# Interface mutations in a nanobody designed against a superinfection exclusion protein

The target was a superinfection exclusion protein from Pseudomonadota: MSALQVWWIPQVPMKAFTVPVASIEEAKKILTVLAAYDLFQYENNVKPDYCNAGGLSEYVDDAGEGEPGWVDWYDEEGRDIDDLMREEA

The starting nanobody had the sequence: EVQLVESGGGLVQPGGSLTLSCAASGFTLSFRSVAWYRQAPGKKRELVAGILSNSTAVYMDSVKGRFTISRDNAKNSVYLQMNSLRAEDTAVYYCATSRRYTPDLTEEELDLWGQGTLVTVSS

Computed backbone of the complex, before any changes:
Amino acid sequence: MSALQVWWIPQVPMKAFTVPVASIEEAKKILTVLAAYDLFQYENNVKPDYCNAGGLSEYVDDAGEGEPGWVDWYDEEGRDIDDLMREEA
Amino acid sequence: EVQLVESGGGLVQPGGSLTLSCAASGFTLSFRSVAWYRQAPGKKRELVAGILSNSTAVYMDSVKGRFTISRDNAKNSVYLQMNSLRAEDTAVYYCATSRRYTPDLTEEELDLWGQGTLVTVSS
């Protein structure tokens, strides 16, 4: 299995915060927590209204031109992590 | 040759609409993060909207609800639909992307920029 990494931007634009994860289930949990924490901070006046984004990346042998690198993760049906999380809701 | 070309700018009255286009040549925009930035005279260049590599659309508060970003992979293009335009939307609009994978829309990560298209919102 390729290396997996959640990325999160609590306020676009800024450098993404990244978290290595060992599994898709761990990625879903981390993304859920990050989203919930952004909302918690907003509701408690820690931060103003915000525009966040997040996703899951995998490290592959050929991310283009034969060079290894990170790309967006997709499952065998072409669904991304957001698609999977919506299906479980 | 690798380039981005913006089009669709012009003069429009307040409350009007424009569609900006960003077309790539020499490479594919599919699965790349693309941002629209704008710069008004005397101001810092600022993010307006972006479509991330996973096609998530993000918008700054000043344009949310008025602007819509979309991707057309068949035309290798990204569009910014601008509605309910205001005088403060007057700026040169740039599209930008990164030749490397990045979920970021920061200027530091976006290394390929178009030349810009002018939008003027005036009576």

Every structure and binding outcome described here was computed rather than measured.

## The target strands and the Pro13 loop

Round 1 combined Ser53His and Tyr101Ile in the nanobody. Both original residues hydrogen-bonded to target Asp72, and Tyr101, in CDR3, also bonded to target Ser57 and lay along the Trp70–Asp72 strand. The variant scored far below the starting design, which remained the reference. It could not be placed reliably on the target, possibly because those hydrogen bonds were disrupted.

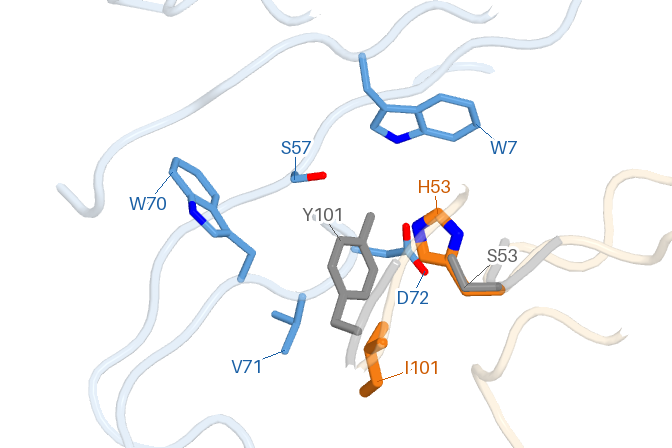
Tyr101Ile and Ser53His overlaid on the earlier pose, with old side chains gray, new ones orange and target residues, including Ser57 and Asp72, blue. Dashes in these pictures mark polar contacts in a single prediction; a bond that most other predictions lack is treated as absent in the text.

Round 2 made Ser98Ala and Thr106Ser in CDR3. Ser98 had no stable contact, while Thr106 rested against target Pro13 and Met14. The variant was predicted to bind better and became the reference. Ser106 formed a backbone-to-backbone hydrogen bond with target Pro13 and touched Lys15. Binder Asn54, Asp104 and Glu108 also gained contacts, although Leu47 lost target Val12. The smaller serine may have let the loop settle differently, but neither mutation was tested alone.

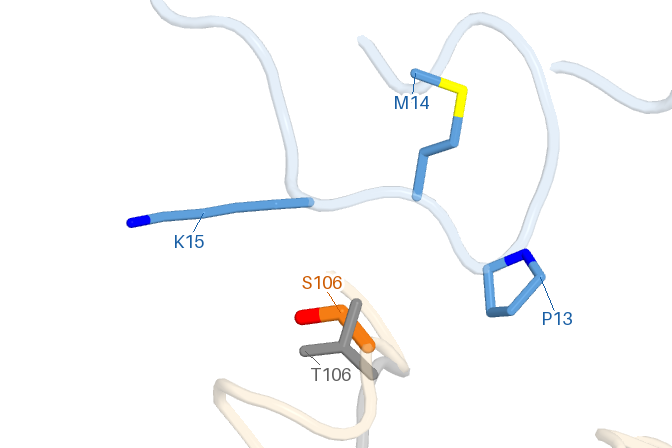
Thr106Ser beside target Pro13, Met14 and Lys15.

In round 3, Tyr101Leu replaced the ring on the target strands, and Glu108Asp shortened a side chain salt-bridged to target Lys15. Predicted binding was far worse, and no dependable pose emerged. Leucine offers neither a flat ring nor a hydroxyl, and aspartate may have fallen short of the lysine.

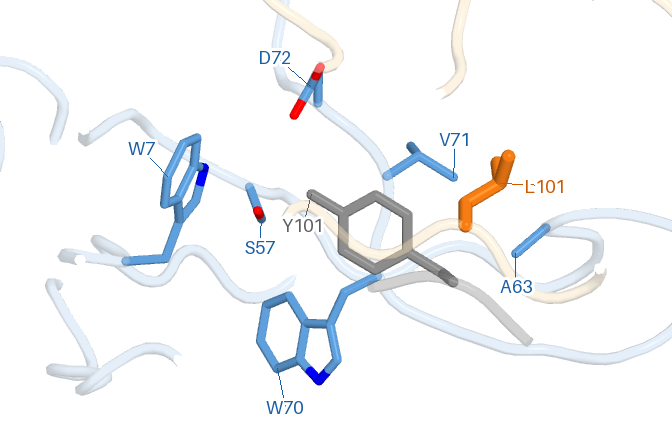
Tyr101Leu with target Ser57, Trp70 and Asp72.

Round 4 paired Tyr101Leu with Val58Tyr, at a CDR2 position touching target Val12. This too scored far below the reference, with its placement unresolved. The shared loss of Tyr101 was the simplest explanation, though the bulk added at position 58 may have contributed.

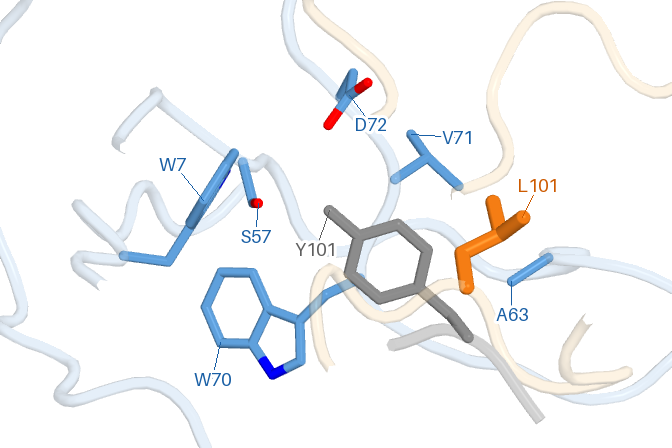
Tyr101Leu beside the target strand from Trp70 to Asp72.

Round 5 introduced Tyr101Glu together with Leu52Met, where the leucine had leaned on target Trp7. The variant was predicted to bind far worse and had no trustworthy pose. Glutamate would have brought a negative charge near target Asp72, probably turning a hydrogen bond into repulsion.

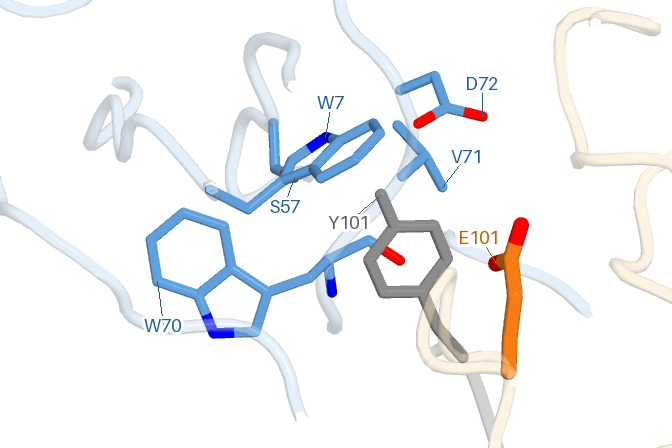
Tyr101Glu overlaid on the earlier pose near target Ser57 and Asp72.

## CDR2 and the region around target Trp7 and Asp80

Round 6 combined Leu52Phe, Asn54Arg and Asp104Ser. Leu52 touched target Trp7, the Asn54 backbone bonded to target Asp72, and Asp104 lay against target Ile9, Lys15 and Ala16. The variant scored above the reference and replaced it. Phe52 spread across target Trp7, Ile9 and Ala53, while Arg54 bonded to the backbone of target Gly54 and formed salt bridges with Asp80 and Asp82. Binder Ser104 kept the aspartate's hydrogen bond to the target Ala16 backbone. Fuller hydrophobic packing and complementary charge were both plausible causes, but their shares could not be separated.

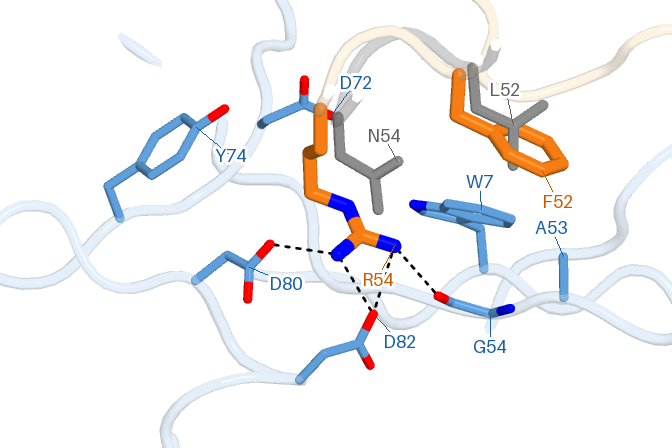
Asn54Arg and Leu52Phe with target Trp7, Ala53, Asp80 and Asp82.

Round 7 added Phe31Tyr, at a CDR1 position without lasting contacts, to the reversions Arg54Asn and Ser106Thr, which faced the target's aspartates and Pro13 loop respectively. The result fell far below the reference. Asn54 made only a backbone hydrogen bond to target Asp72, and Thr106 touched target Met14 without bonding to Pro13. Losing that bond and the salt bridges probably explained the decline.

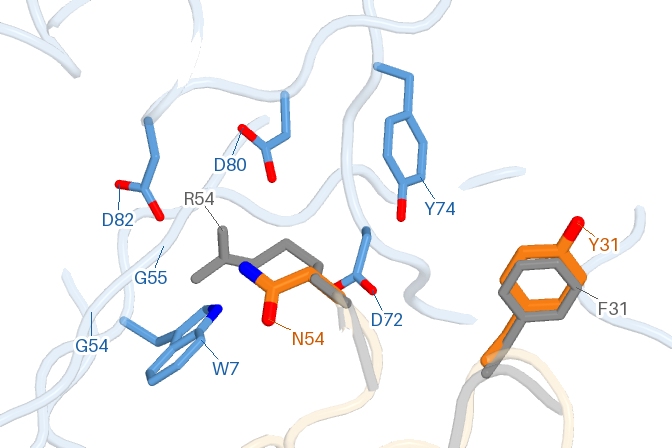
Arg54Asn and Phe31Tyr, shown with target Asp72, Asp80 and Asp82.

In round 8, Arg54Lys altered the salt-bridging residue and Pro103Tyr replaced a proline resting on target Trp7. Binding was predicted to be far worse. Lys54 retained only the bridge to target Asp82. Tyr103 reached target Gln5, Trp7, Ala16 and Ser57, while binder Tyr101 lost its hold on that serine, suggesting competition between the rings.

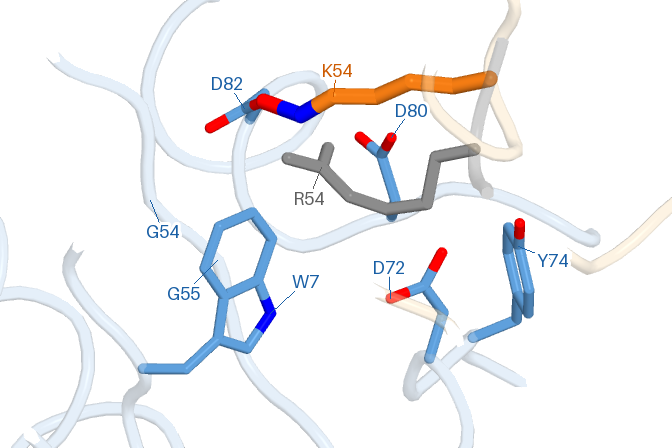
Arg54Lys near target Gly54, Asp80 and Asp82.

Round 9 tested Arg54His and Glu109Lys, replacing the salt-bridge partners of the target's aspartates and of its Lys15. The variant scored far below the reference. In an altered pose, His54 hydrogen-bonded to target Asp80 and Asp83 and touched Tyr74, while binder Lys109 found no stable partner. A mostly neutral histidine and a reversed charge probably weakened the electrostatic match at both sites.

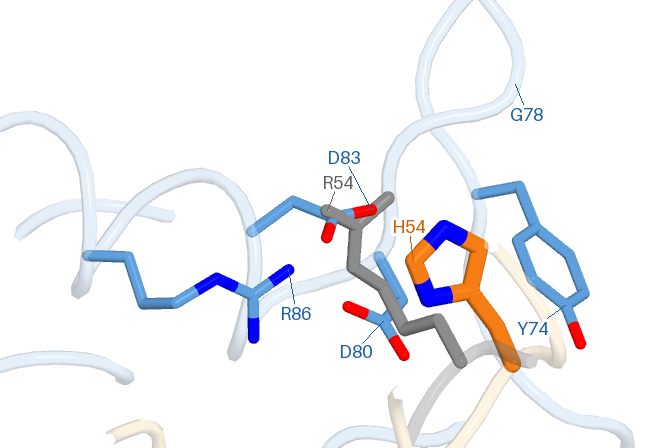
Arg54His near target Tyr74, Asp80 and Asp83, with the old binder overlaid on the new pose.

Round 10 made Arg54Lys, Tyr101Phe and Ser104Arg, at positions engaging the target's acidic patch, strands and Ala16 backbone. The variant was predicted to bind far worse. The nanobody shifted, bringing Phe101 to target Trp8 and Met85 and Arg104 to target Ala89, while Lys54 bridged to target Asp80. The tyrosine hydroxyl may have helped fix the original orientation, although the other mutations confounded this reading.

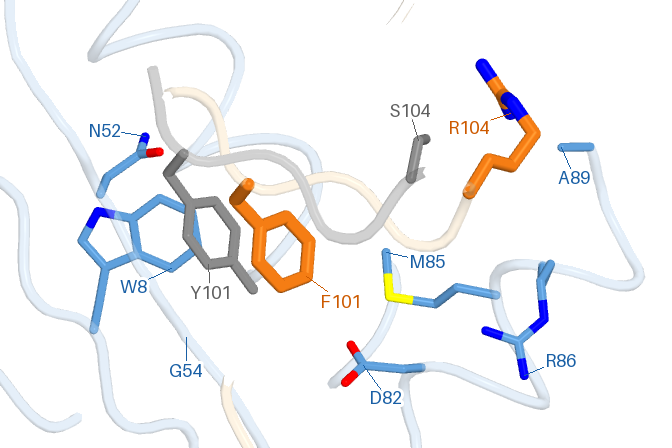
Tyr101Phe and Ser104Arg near target Trp8, Met85 and Ala89, with the old binder overlaid on the new pose.

## The interface margins and CDR2

Round 11 introduced Ser30Arg and Ala57Pro at binder positions lacking persistent target contacts. The variant scored above the reference, and both mutations were carried forward. Neither new residue engaged the target steadily, so the contacts did not explain the gain. Proline might have stiffened CDR2.

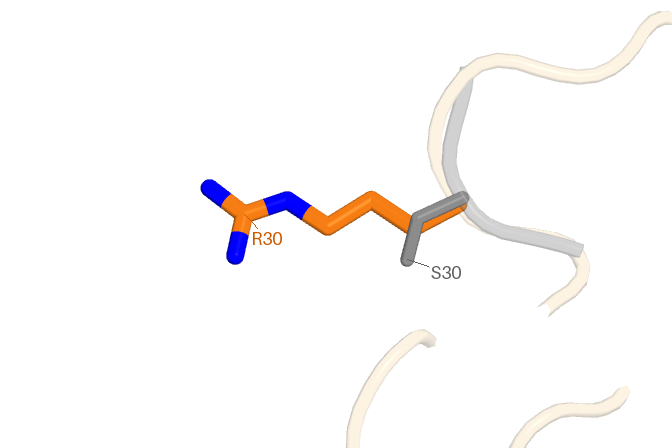
Ser30Arg, with no target residue close enough to draw.

Round 12 combined Ser53Gly, Leu105Ile and Ser106Lys. Ser53 bonded to target Asp72, whereas Leu105 and Ser106 only grazed the target's Pro13 loop in this reference. Predicted binding was far worse. The pose changed, and none of the new residues held a contact. The missing serine hydroxyl, or a lysine placed near target Lys15, could have been responsible.

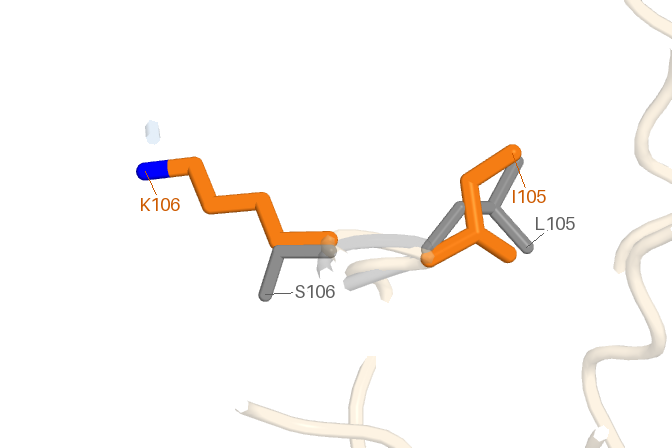
Ser106Lys and Leu105Ile, with the old binder overlaid on the new pose and no target residue within drawing range.

Round 13 paired Ser33Thr, at a position with no regular partner, with Arg54Asn at the acidic patch. The variant scored below the reference. Thr33 stayed unengaged, and Asn54 only hydrogen-bonded to target Asp80. Binder Ser106 and Glu109 regained their bonds to target Pro13 and Lys15, apparently without making up for the arginine.

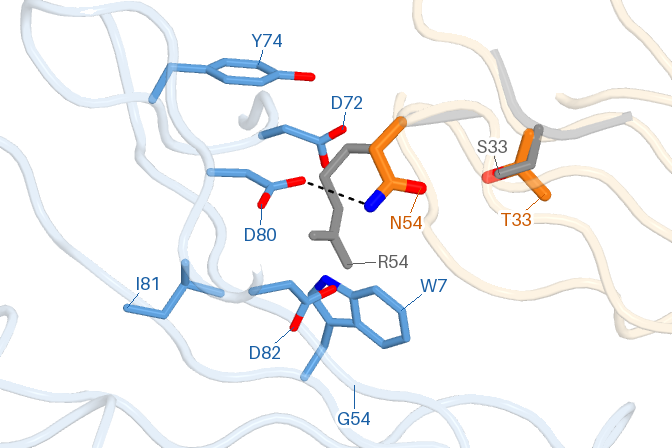
Arg54Asn and Ser33Thr, shown with target Asp72, Asp80 and Asp82.

In round 14, Phe52His, Ser53Thr and Arg54His changed the CDR2 stretch that met target Trp7 and the aspartates. The variant was predicted to bind far worse. Thr53 preserved the bond to target Asp72, but His52 lost the hydrophobic contacts and His54 merely brushed the acidic patch. Histidine was probably too polar for the former site, and too short and weakly charged for the latter.

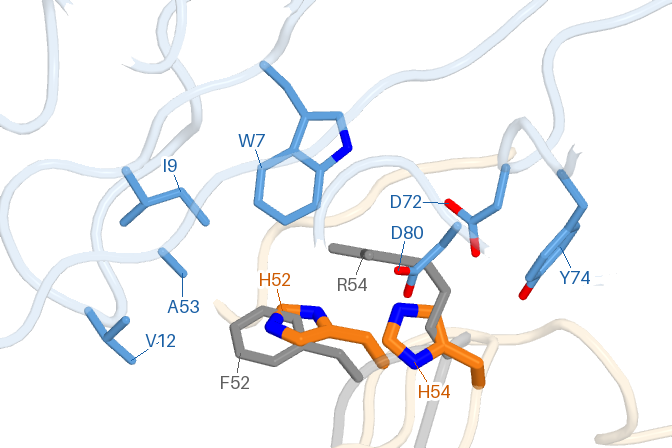
Arg54His and Phe52His with target Trp7, Ile9, Asp72 and Asp80.

## The acidic patch and the target loop from Val12 to Ala16

Round 15 made Arg54Gly, Tyr101Val and Ser106Arg, replacing residues that bridged the target's aspartates, covered its Trp70 strand and skimmed its Pro13 loop. The variant scored far below the reference and could not be positioned with confidence. Neither glycine nor valine could plausibly have reproduced the reach or polar bonds of the side chains removed.

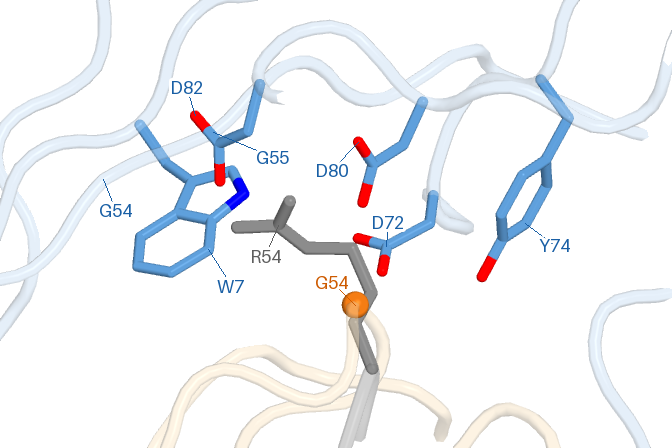
Arg54Gly beside target Asp72, Asp80 and Asp82.

Round 16 combined Arg54Ile at the acidic patch with Ser104Trp, where serine had bonded to the target Ala16 backbone. Far worse binding was predicted, and the pose was uncertain. Isoleucine cannot form salt bridges, and tryptophan may have crowded the target loop.

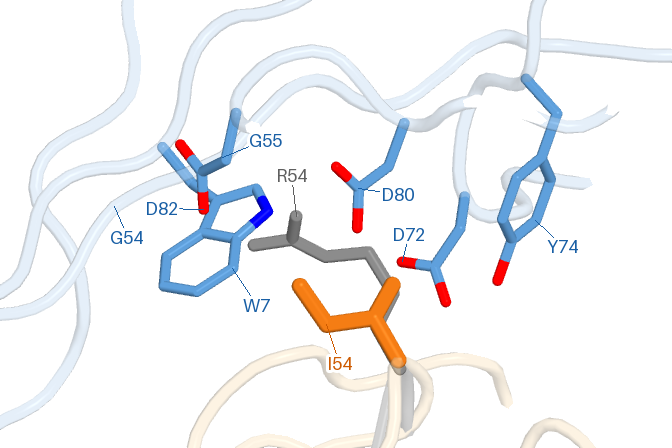
Arg54Ile with target Gly54, Asp80 and Asp82.

In round 17, Val58Gln replaced a residue packed against target Val12, and Ser106Gln one lightly touching target Pro13 to Lys15. The variant fell far below the reference, with no reliable complex to inspect. A polar amide may have been a poor substitute for valine at a hydrophobic contact.

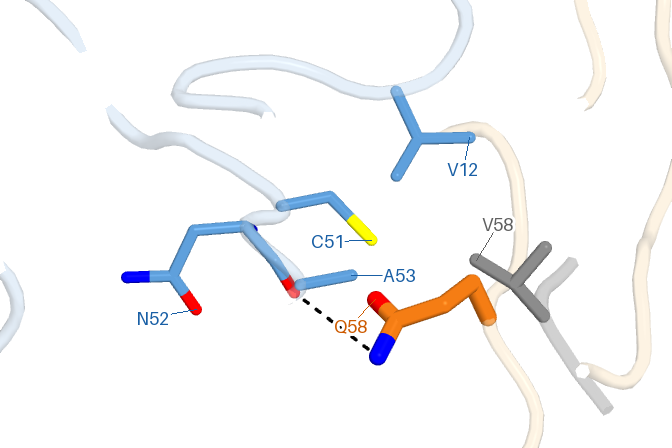
Val58Gln near target Val12 and Cys51.

Round 18 tested Tyr59Arg, Leu105Ile and Glu109Lys. Tyr59 grazed target Cys51, Leu105 skimmed target Val12 and Pro13, and Glu109 lay against target Lys15. The variant was predicted to bind far worse. It adopted another pose in which none of these positions kept a contact. As in round 9, repulsion between binder Lys109 and target Lys15 was a possible cause.

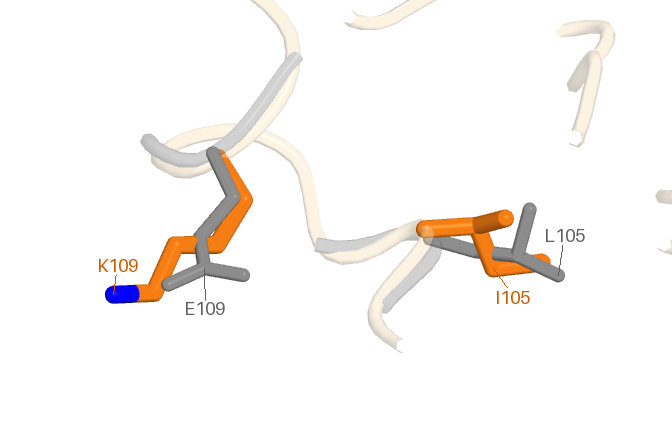
Leu105Ile and Glu109Lys, with the old binder overlaid on the new pose and no target residue near enough to show.

Round 19 joined Arg54Asn at the acidic patch to Ser106Trp and Glu108Tyr. Ser106 had brushed the target loop, and Glu108 had touched its Lys15. The variant scored below the reference. Trp106 packed along target Pro13 to Lys15 and bonded to the Pro13 backbone, but binder positions 104, 108 and 109 lost their contacts, and Asn54 only hydrogen-bonded to target Asp80. The added packing apparently did not offset these losses.

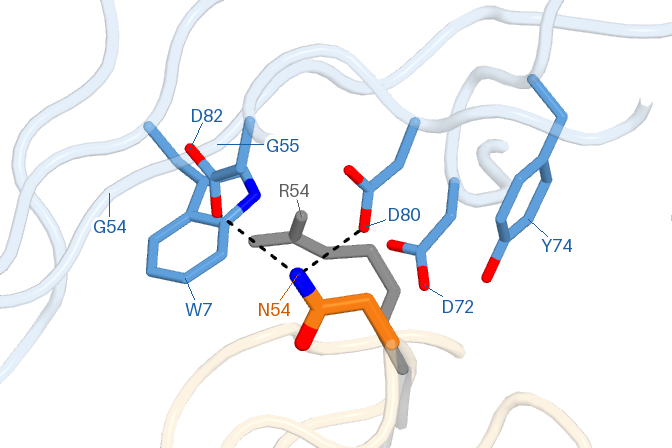
Arg54Asn beside target Asp72, Asp80 and Asp82.

## The interface as a whole

The best design came from round 11 and was predicted to bind far better than the start, with a confidently modelled interface. It carried Ser30Arg, Leu52Phe, Asn54Arg, Ala57Pro, Ser98Ala, Asp104Ser and Thr106Ser.

Its sequence was: EVQLVESGGGLVQPGGSLTLSCAASGFTLRFRSVAWYRQAPGKKRELVAGIFSRSTPVYMDSVKGRFTISRDNAKNSVYLQMNSLRAEDTAVYYCATARRYTPSLSEEELDLWGQGTLVTVSS

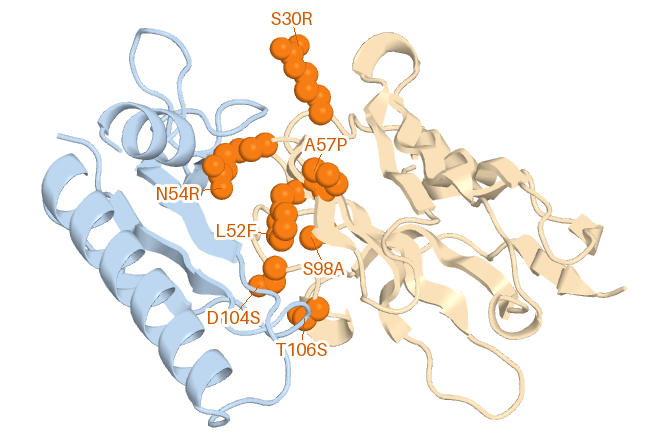
The final complex, with the target pale blue, the binder pale orange and side chains that differ from the start as orange spheres.

Because mutations always came in groups, the preferences at single positions remained inferences. The predictions favored a binder with tyrosine at 101, laying its ring on target Trp70 and Val71 and bonding to Asp72. In CDR2 they favored phenylalanine at 52 over target Trp7, Ile9 and Ala53, a small hydroxyl side chain at 53 for target Asp72, and arginine at 54, long enough to engage target Asp80, Asp82 and the Gly54 backbone together. Along the target's Val12 to Ala16 loop, they favored a compact hydrophobic residue at 58, serines at 104 and 106, and glutamates at 108 and 109. The changes to avoid, on these predictions, were replacing binder Tyr101 or Arg54 even conservatively, making 52 or 58 polar, adding bulk at 103, 104 or 106, and placing positive charge near target Lys15.